The target is a cupin domain-containing protein from Alphaproteobacteria. Its binding site lies along an exposed strand and the neighboring strands and loops, where hydrophobic and charged side chains mingle.

Target sequence: MPSIRTLRLLSIALDVPISYFFETSDPADVQRYIVRKNSRRLLRLTASGVVKEALTPEGKGQLELYELTLNPGASSGTDFLQHTGEKAGYILSGRLRLWLDNQAHLLEAGDSFRFPSIVPHMFDNPTQQPSRVIWVTTLRQTDSPAG

Starting sequence of the 71-residue minibinder: QKLSTKEKIYLYLEEAMKELRKKKKDKKGKKDKDRGYLYEITFKDPDTGAEYIFKYTKDSTPESLISLLDF

The predicted pose of the binder on its target:
């Protein structure tokens, strides 16, 4: 998600008020707890071979669930990821190579994990079979002083 | 040309999703039977050729889709 500073720059460049980026359907959200399989938001990255499907509803929550499908050779990218919060997951099928603090762990169907998101991490599918993974994140929730 | 990939995608989504907002006025298929209806939009980065395919619902926003880029 772009930072507030980034959204402010976009607001200026696009000549729209910054509130434009924060529009939500707040008053009409009566059925926001359930996501049906045929109504998941998703992103397909054709170059890297990753599909990411959102399993939790739109809006602000502390937890987000995703289903990741990784084609053979697919990856999170070339750089290690670091965020606040925690990540957890479960391998539904296939295998996932999870790098944590520069150590590789080859996970198989049925394996699970949890780590603080600040731990440098990345993942890929080094096998010739598709990998399906439940991927859980907490939203950035830092009570640390600003800075 | 200074825009990041996220910024390029965001601007594209904002324009393309305006059509979804206009469909609220039509009301056809918006009853609960079509709550699972998905829309699809493809962004192809003109600088790299990389394709990003999003599927989304009437409740989706540019912000919620762009967040999918973060792992």
């Amino acid at each position: 998600m772009p930072s507030i500073r980034t959204l402010r720059l976009l607001s200026i460049a696009l000549d729209v008020p910054i509130s434009y980026f924060f529009e939500t359907s707040d008053p009409a959200d009566v059925q926001r707890y359930i996501v049906r399989k045929n109504s998941r938001r998703l992103l397909r990255l054709t170059a890297s071979g990753v599909v990411k499907e959102a399993l939790t509803p739109e809006g602000k929550g502390q937890l987000e669930l995703y289903e990741l499908t990784l084609n053979p050779g697919a990856s999170s990218g070339t750089d290690f990821l670091q965020h606040t919060g925690e990540k957890a997951g479960y391998i539904l099928s296939g295998r996932l190579r999870l790098w944590l603090d520069n150590q590789a762990h080859l996970l198989e169907a049925g394996d699970s994990f949890r780590f603080p998101s600040i731990v440098p991490h990345m993942f890929d599918n080094p096998t010739q079979q598709p990998s399906r993974v439940i991927w859980v994140t907490t939203l950035r929730q830092t009570d640390s002083p600003a800075g | 040309q200074k825009l990041s990939t996220k910024e390029k995608i965001y601007l594209y989504l904002e324009e393309a999703m305006k059509e979804l907002r206009k469909k609220k006025k039509d009301k056809k298929g918006k009853k609960d039977k079509d709550r699972g209806y998905l829309y699809e939009i493809t962004f192809k980065d003109p600088d790299t050729g990389a394709e990003y395919i999003f599927k989304y619902t009437k409740d989706s926003t540019p912000e919620s889709l762009i967040s999918l880029l973060d792992f």

The binder's second strand pairs with target residues L42 to T46, while its third helix and tail lie alongside. All structures here are computed, and the verdicts rest on predictions rather than measured affinities. Each variant is compared with the parent sequence, the best design up to that point.

## Helix and tail

Predicted binding with L68->R/F71->L worsens sharply. In the parent, binder L68 lies against target R41, L42, L43 and Y66, and the terminal F71 against target L45, V50, K52, L68 and F123. The variant cannot be placed reliably. Adding charge and removing a ring could each disturb this largely hydrophobic surface.

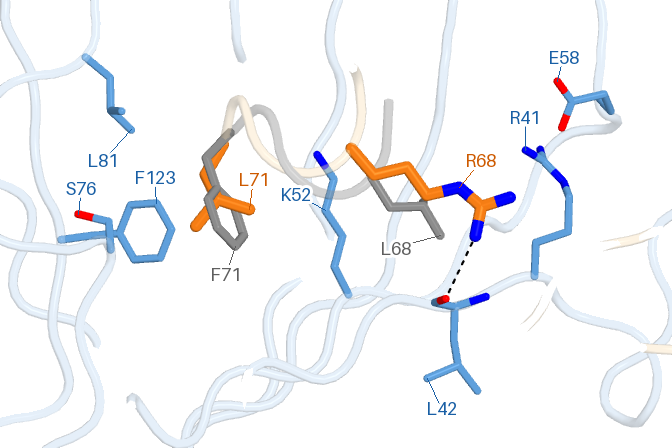
Binder L68->R/F71->L near target R41, L42, K52 and F123, with old side chains gray, new ones orange and target residues blue. Here and below, any dashes link polar atoms that lie close in one sampled model; the text counts only contacts that most of the models share.

## Strand and following loop

Introduced into the parent sequence, F54->I/T57->G produces a predicted loss in binding. Binder I54 still meets target L43, but G57 gives up threonine's contact with target S39. Either the smaller hydrophobe or the more flexible loop may be responsible.

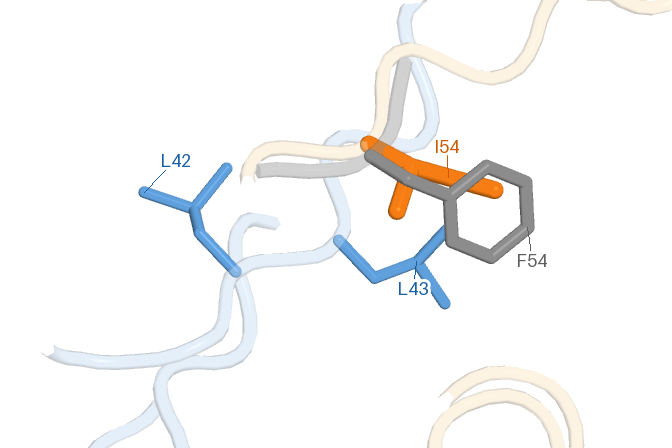
Binder F54->I beside target L42 and L43.

## Positions 55 and 65

The binder bearing K55->R/L65->F is expected to hold the target far less well than the parent. Both positions keep their partners, target L42 and R41 respectively. However, binder L68 loses target L42, and F71 leaves target K52 and L68 for S76, suggesting that added bulk unsettles the helix and tail.

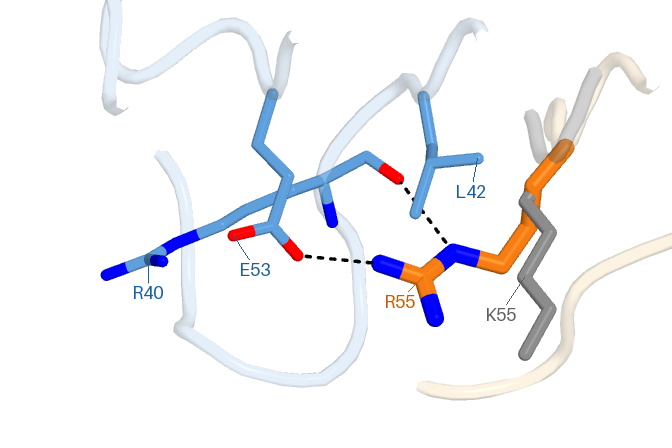
Binder K55->R with target R40, L42 and E53.

## Two aromatic residues

Modelled binding with Y52->D/F71->L worsens. Binder Y52 spans target L43 and L45, whereas aspartate reaches only L45. Binder L71 retains target L45 and F123 and adds S76, but loses V50, K52 and L68. Both replacements plausibly thin the hydrophobic cover.

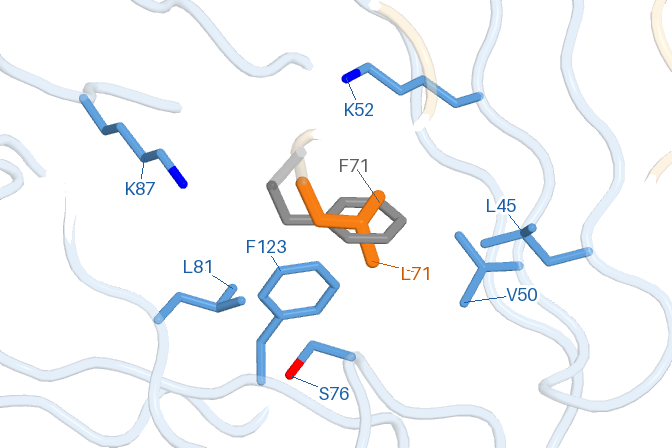
Binder F71->L among target L45, V50, K52 and F123.

## Adjacent strand positions

In the parent sequence, K55->E/Y56->F produces a predicted gain in binding. Binder E55 preserves backbone pairing with target L42 and adds a salt bridge to target R44, which lysine would tend to repel. Binder F56 only grazes target R41, where tyrosine had no lasting contact. Their contributions are not separated, and both are carried forward.

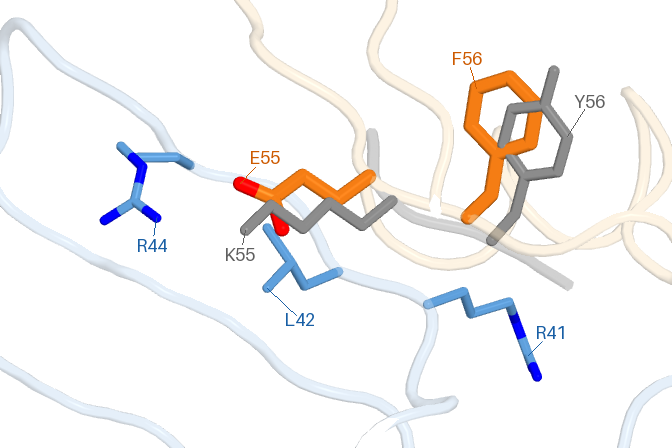
Binder K55->E/Y56->F with target R41, L42 and R44.

## The strand's phenylalanines

The binder bearing F54->K/F56->M is predicted to bind much more weakly than the new parent, and has no dependable placement. Lysine puts a charge where binder F54 met target L43, a likely mismatch, although removing the ring at binder 56 may also matter.

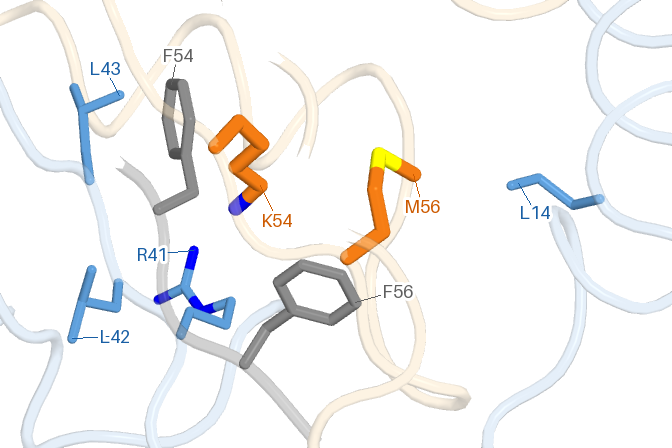
Binder F54->K/F56->M near target R41, L42 and L43.

## Two glutamates

Computed binding with E7->F/E55->Q holds. Binder position 7 stays off the interface, and Q55 keeps its pairing with target L42 without the salt bridge to R44. That bridge therefore seems dispensable, though a new contact between binder R35 and target Q31 could compensate. The parent is retained.

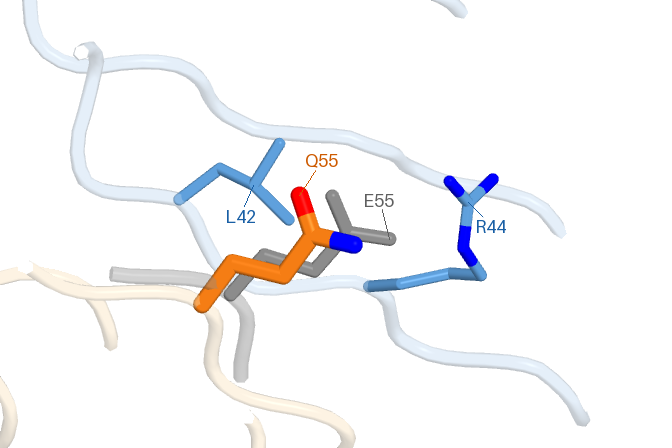
Binder E55->Q beside target L42 and R44.

## Positions 7 and 68

Introduced into the parent, E7->D/L68->R produces a large predicted loss, leaving the binder's position uncertain. Binder E7 has no lasting target contact, so suspicion falls on R68, which brings positive charge to a hydrophobic patch flanked by target R41 and K52.

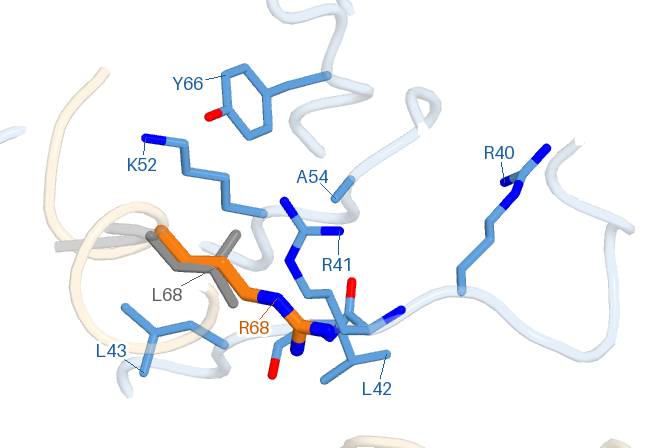
Binder L68->R, laid onto the earlier design's pose, among target R41, L43, K52 and Y66.

## Second helix and strand

The binder bearing R35->Y/F56->I is expected to attach far less well than the parent. Binder position 35 loses its backbone hydrogen bond to target S39, while I56 still grazes target R41. The binder shifts, and its S64 and L68 part from that arginine, possibly because the fold is disturbed.

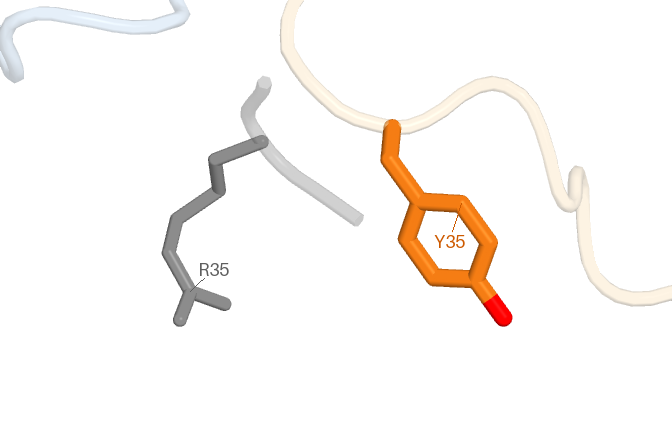
Binder R35->Y, with the old binder laid onto the new pose and no target residue near enough to draw.

## Strand and terminus

Predicted binding with I53->P/F71->M falls steeply, and no reliable complex emerges. Binder I53 pairs with the backbone of target R44 and touches T46. Proline lacks an amide hydrogen and probably breaks this pairing, while methionine removes the ring that lay between target L45 and F123.

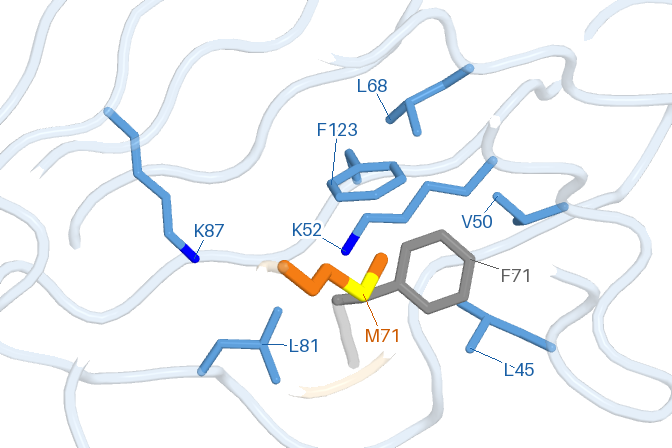
Binder F71->M among target L45, V50, K52 and F123.

## Positions 54 and 64

In the parent sequence, F54->M/S64->E produces a large modelled loss in binding. Binder M54 still touches target L43. Binder S64 had hydrogen bonds to target R41 and E58, whereas glutamate bonds to the G59 backbone and sits close to the like charge of E58. Repulsion may contribute, and binder L68 also loses target R41 and L42.

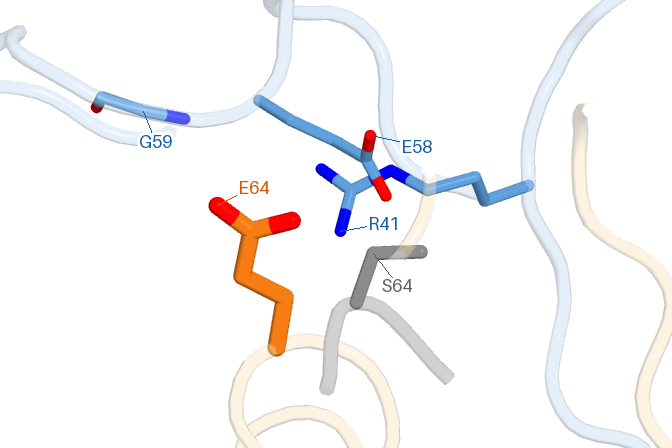
Binder S64->E with target R41, E58 and G59.

## One helical face

The binder bearing S64->Q/L68->E is predicted to bind far worse than the parent. In a shifted pose, binder Q64 trades serine's partners for target E64. Binder E68 forms a salt bridge with target R41 but abandons L42 and L43, and the new polar contacts apparently cannot replace the original fit.

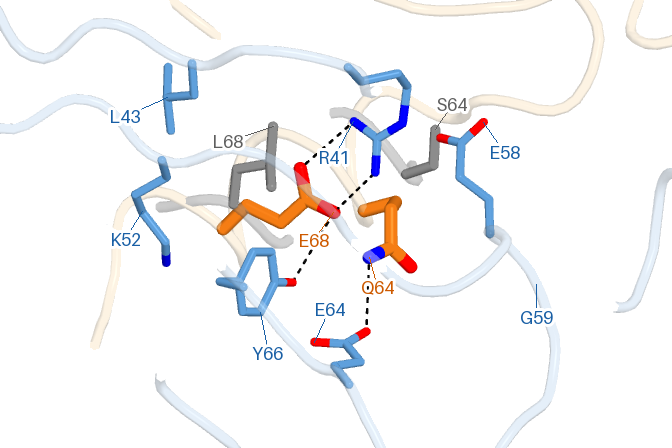
Binder S64->Q/L68->E near target R41, L43, E58, E64 and Y66.

## Positions 63 and 65

Computed binding with E63->K/L65->Y worsens greatly. Binder position 63 makes no lasting contact either way, and Y65 still meets target R41. Yet the binder moves, and its S60 loses a hydrogen bond to target E58. As with phenylalanine, a ring at 65 may be too bulky.

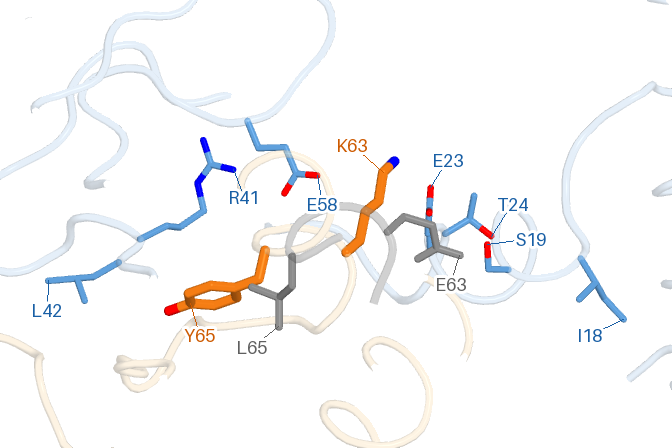
Binder E63->K/L65->Y near target R41, L42 and E58.

## First helix and strand

Introduced into the parent, E14->P/Y52->L produces no net change in predicted binding. Binder position 14 stays clear of the target. Unlike aspartate, leucine at binder 52 reaches both target L43 and L45, suggesting that hydrophobic cover matters more here than a ring. The parent stands.

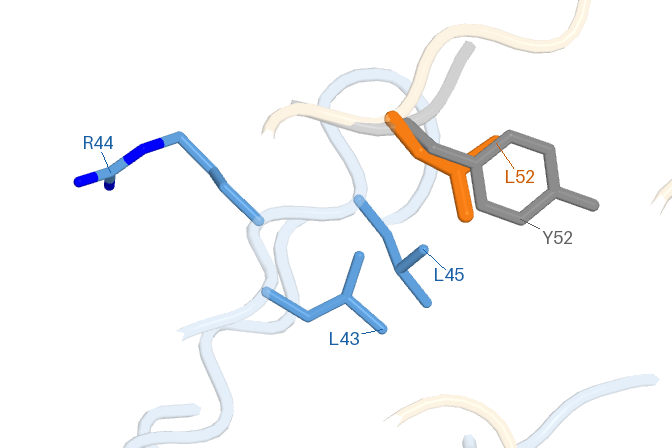
Binder Y52->L beside target L43, R44 and L45.

## Around the connecting loop

The binder bearing F56->L/S60->L is expected to grip much less well than the parent. Binder position 56 loses its glancing contact with target R41. Binder L60 exchanges serine's hydrogen bond to target E58 for contact with R41, perhaps displacing binder S64 and L65, which both leave it.

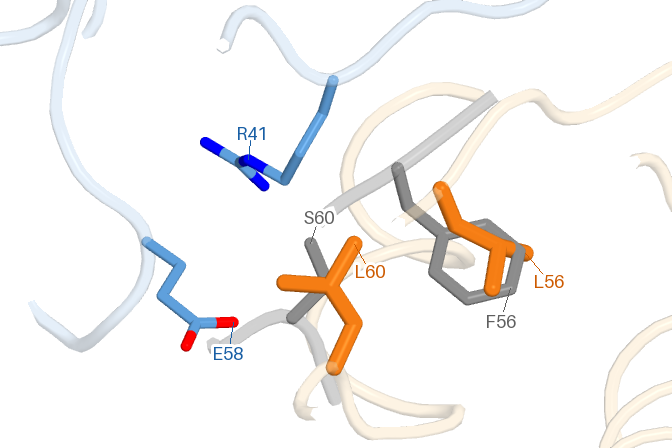
Binder F56->L/S60->L with target R41 and E58.

## Positions 6 and 68

Modelled binding with K6->L/L68->F deteriorates markedly. Binder position 6 remains outside the interface. Binder F68 keeps leucine's partners and adds target A54, but the pose shifts and binder S64 and L65 lose target R41. The larger ring seems to cost its neighbors their fit.

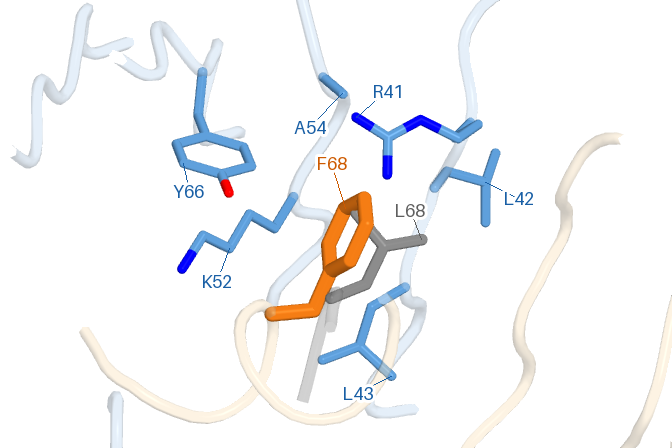
Binder L68->F among target R41, L42, L43, A54 and Y66.

## Second helix and first strand

In the parent sequence, G36->D/K44->I produces a predicted gain in binding. Binder G36 brushed target N38 and S39, but neither new residue makes lasting target contact. Elsewhere, binder D59 gains a salt bridge with target R32. Any effect appears indirect, and the contacts cannot assign it to either replacement. Both are kept.

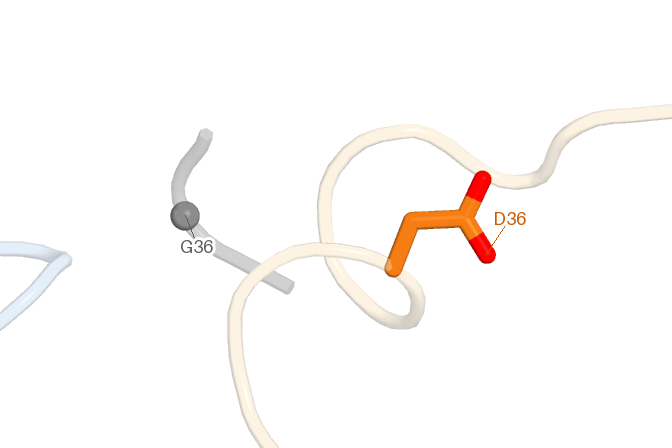
Binder G36->D, with the old binder laid onto the new pose and no target residue near enough to draw.

## What the target asks of a binder

The best design carries G36->D/K44->I/K55->E/Y56->F. It is predicted to bind better than the starting design, with a confidently modelled interface.

Final sequence: QKLSTKEKIYLYLEEAMKELRKKKKDKKGKKDKDRDYLYEITFIDPDTGAEYIFEFTKDSTPESLISLLDF

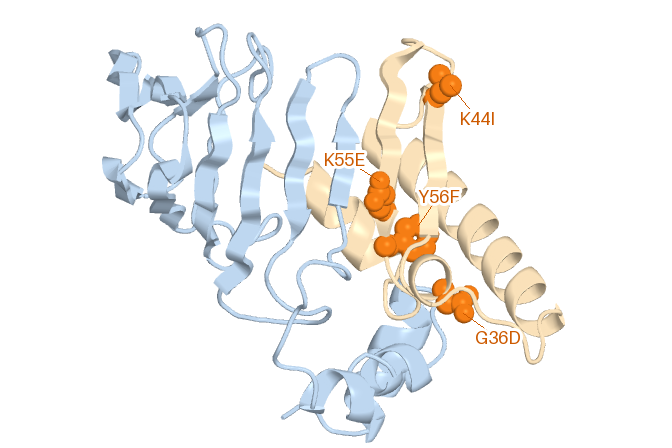
The final complex, with the target pale blue, the binder pale orange and side chains that differ from the start as orange spheres.

The predictions favor an unbroken binder strand, with positions 53 and 55 paired to target R44 and L42. Binder 52 suits tyrosine or leucine over target L43 and L45, and 55 accepts glutamate or glutamine. The best models keep phenylalanine at binder 54, 56 and 71, small hydrogen-bonding serines at 60 and 64 beside target E58, and leucine at 65 and 68 against target R41 and its hydrophobic neighbors.

They disfavor proline in the pairing strand, charge at binder 52, 54 or 68, and larger side chains at 60, 64, 65 or 68, even when these add contacts. Because every variant combines replacements, each preference remains an inference.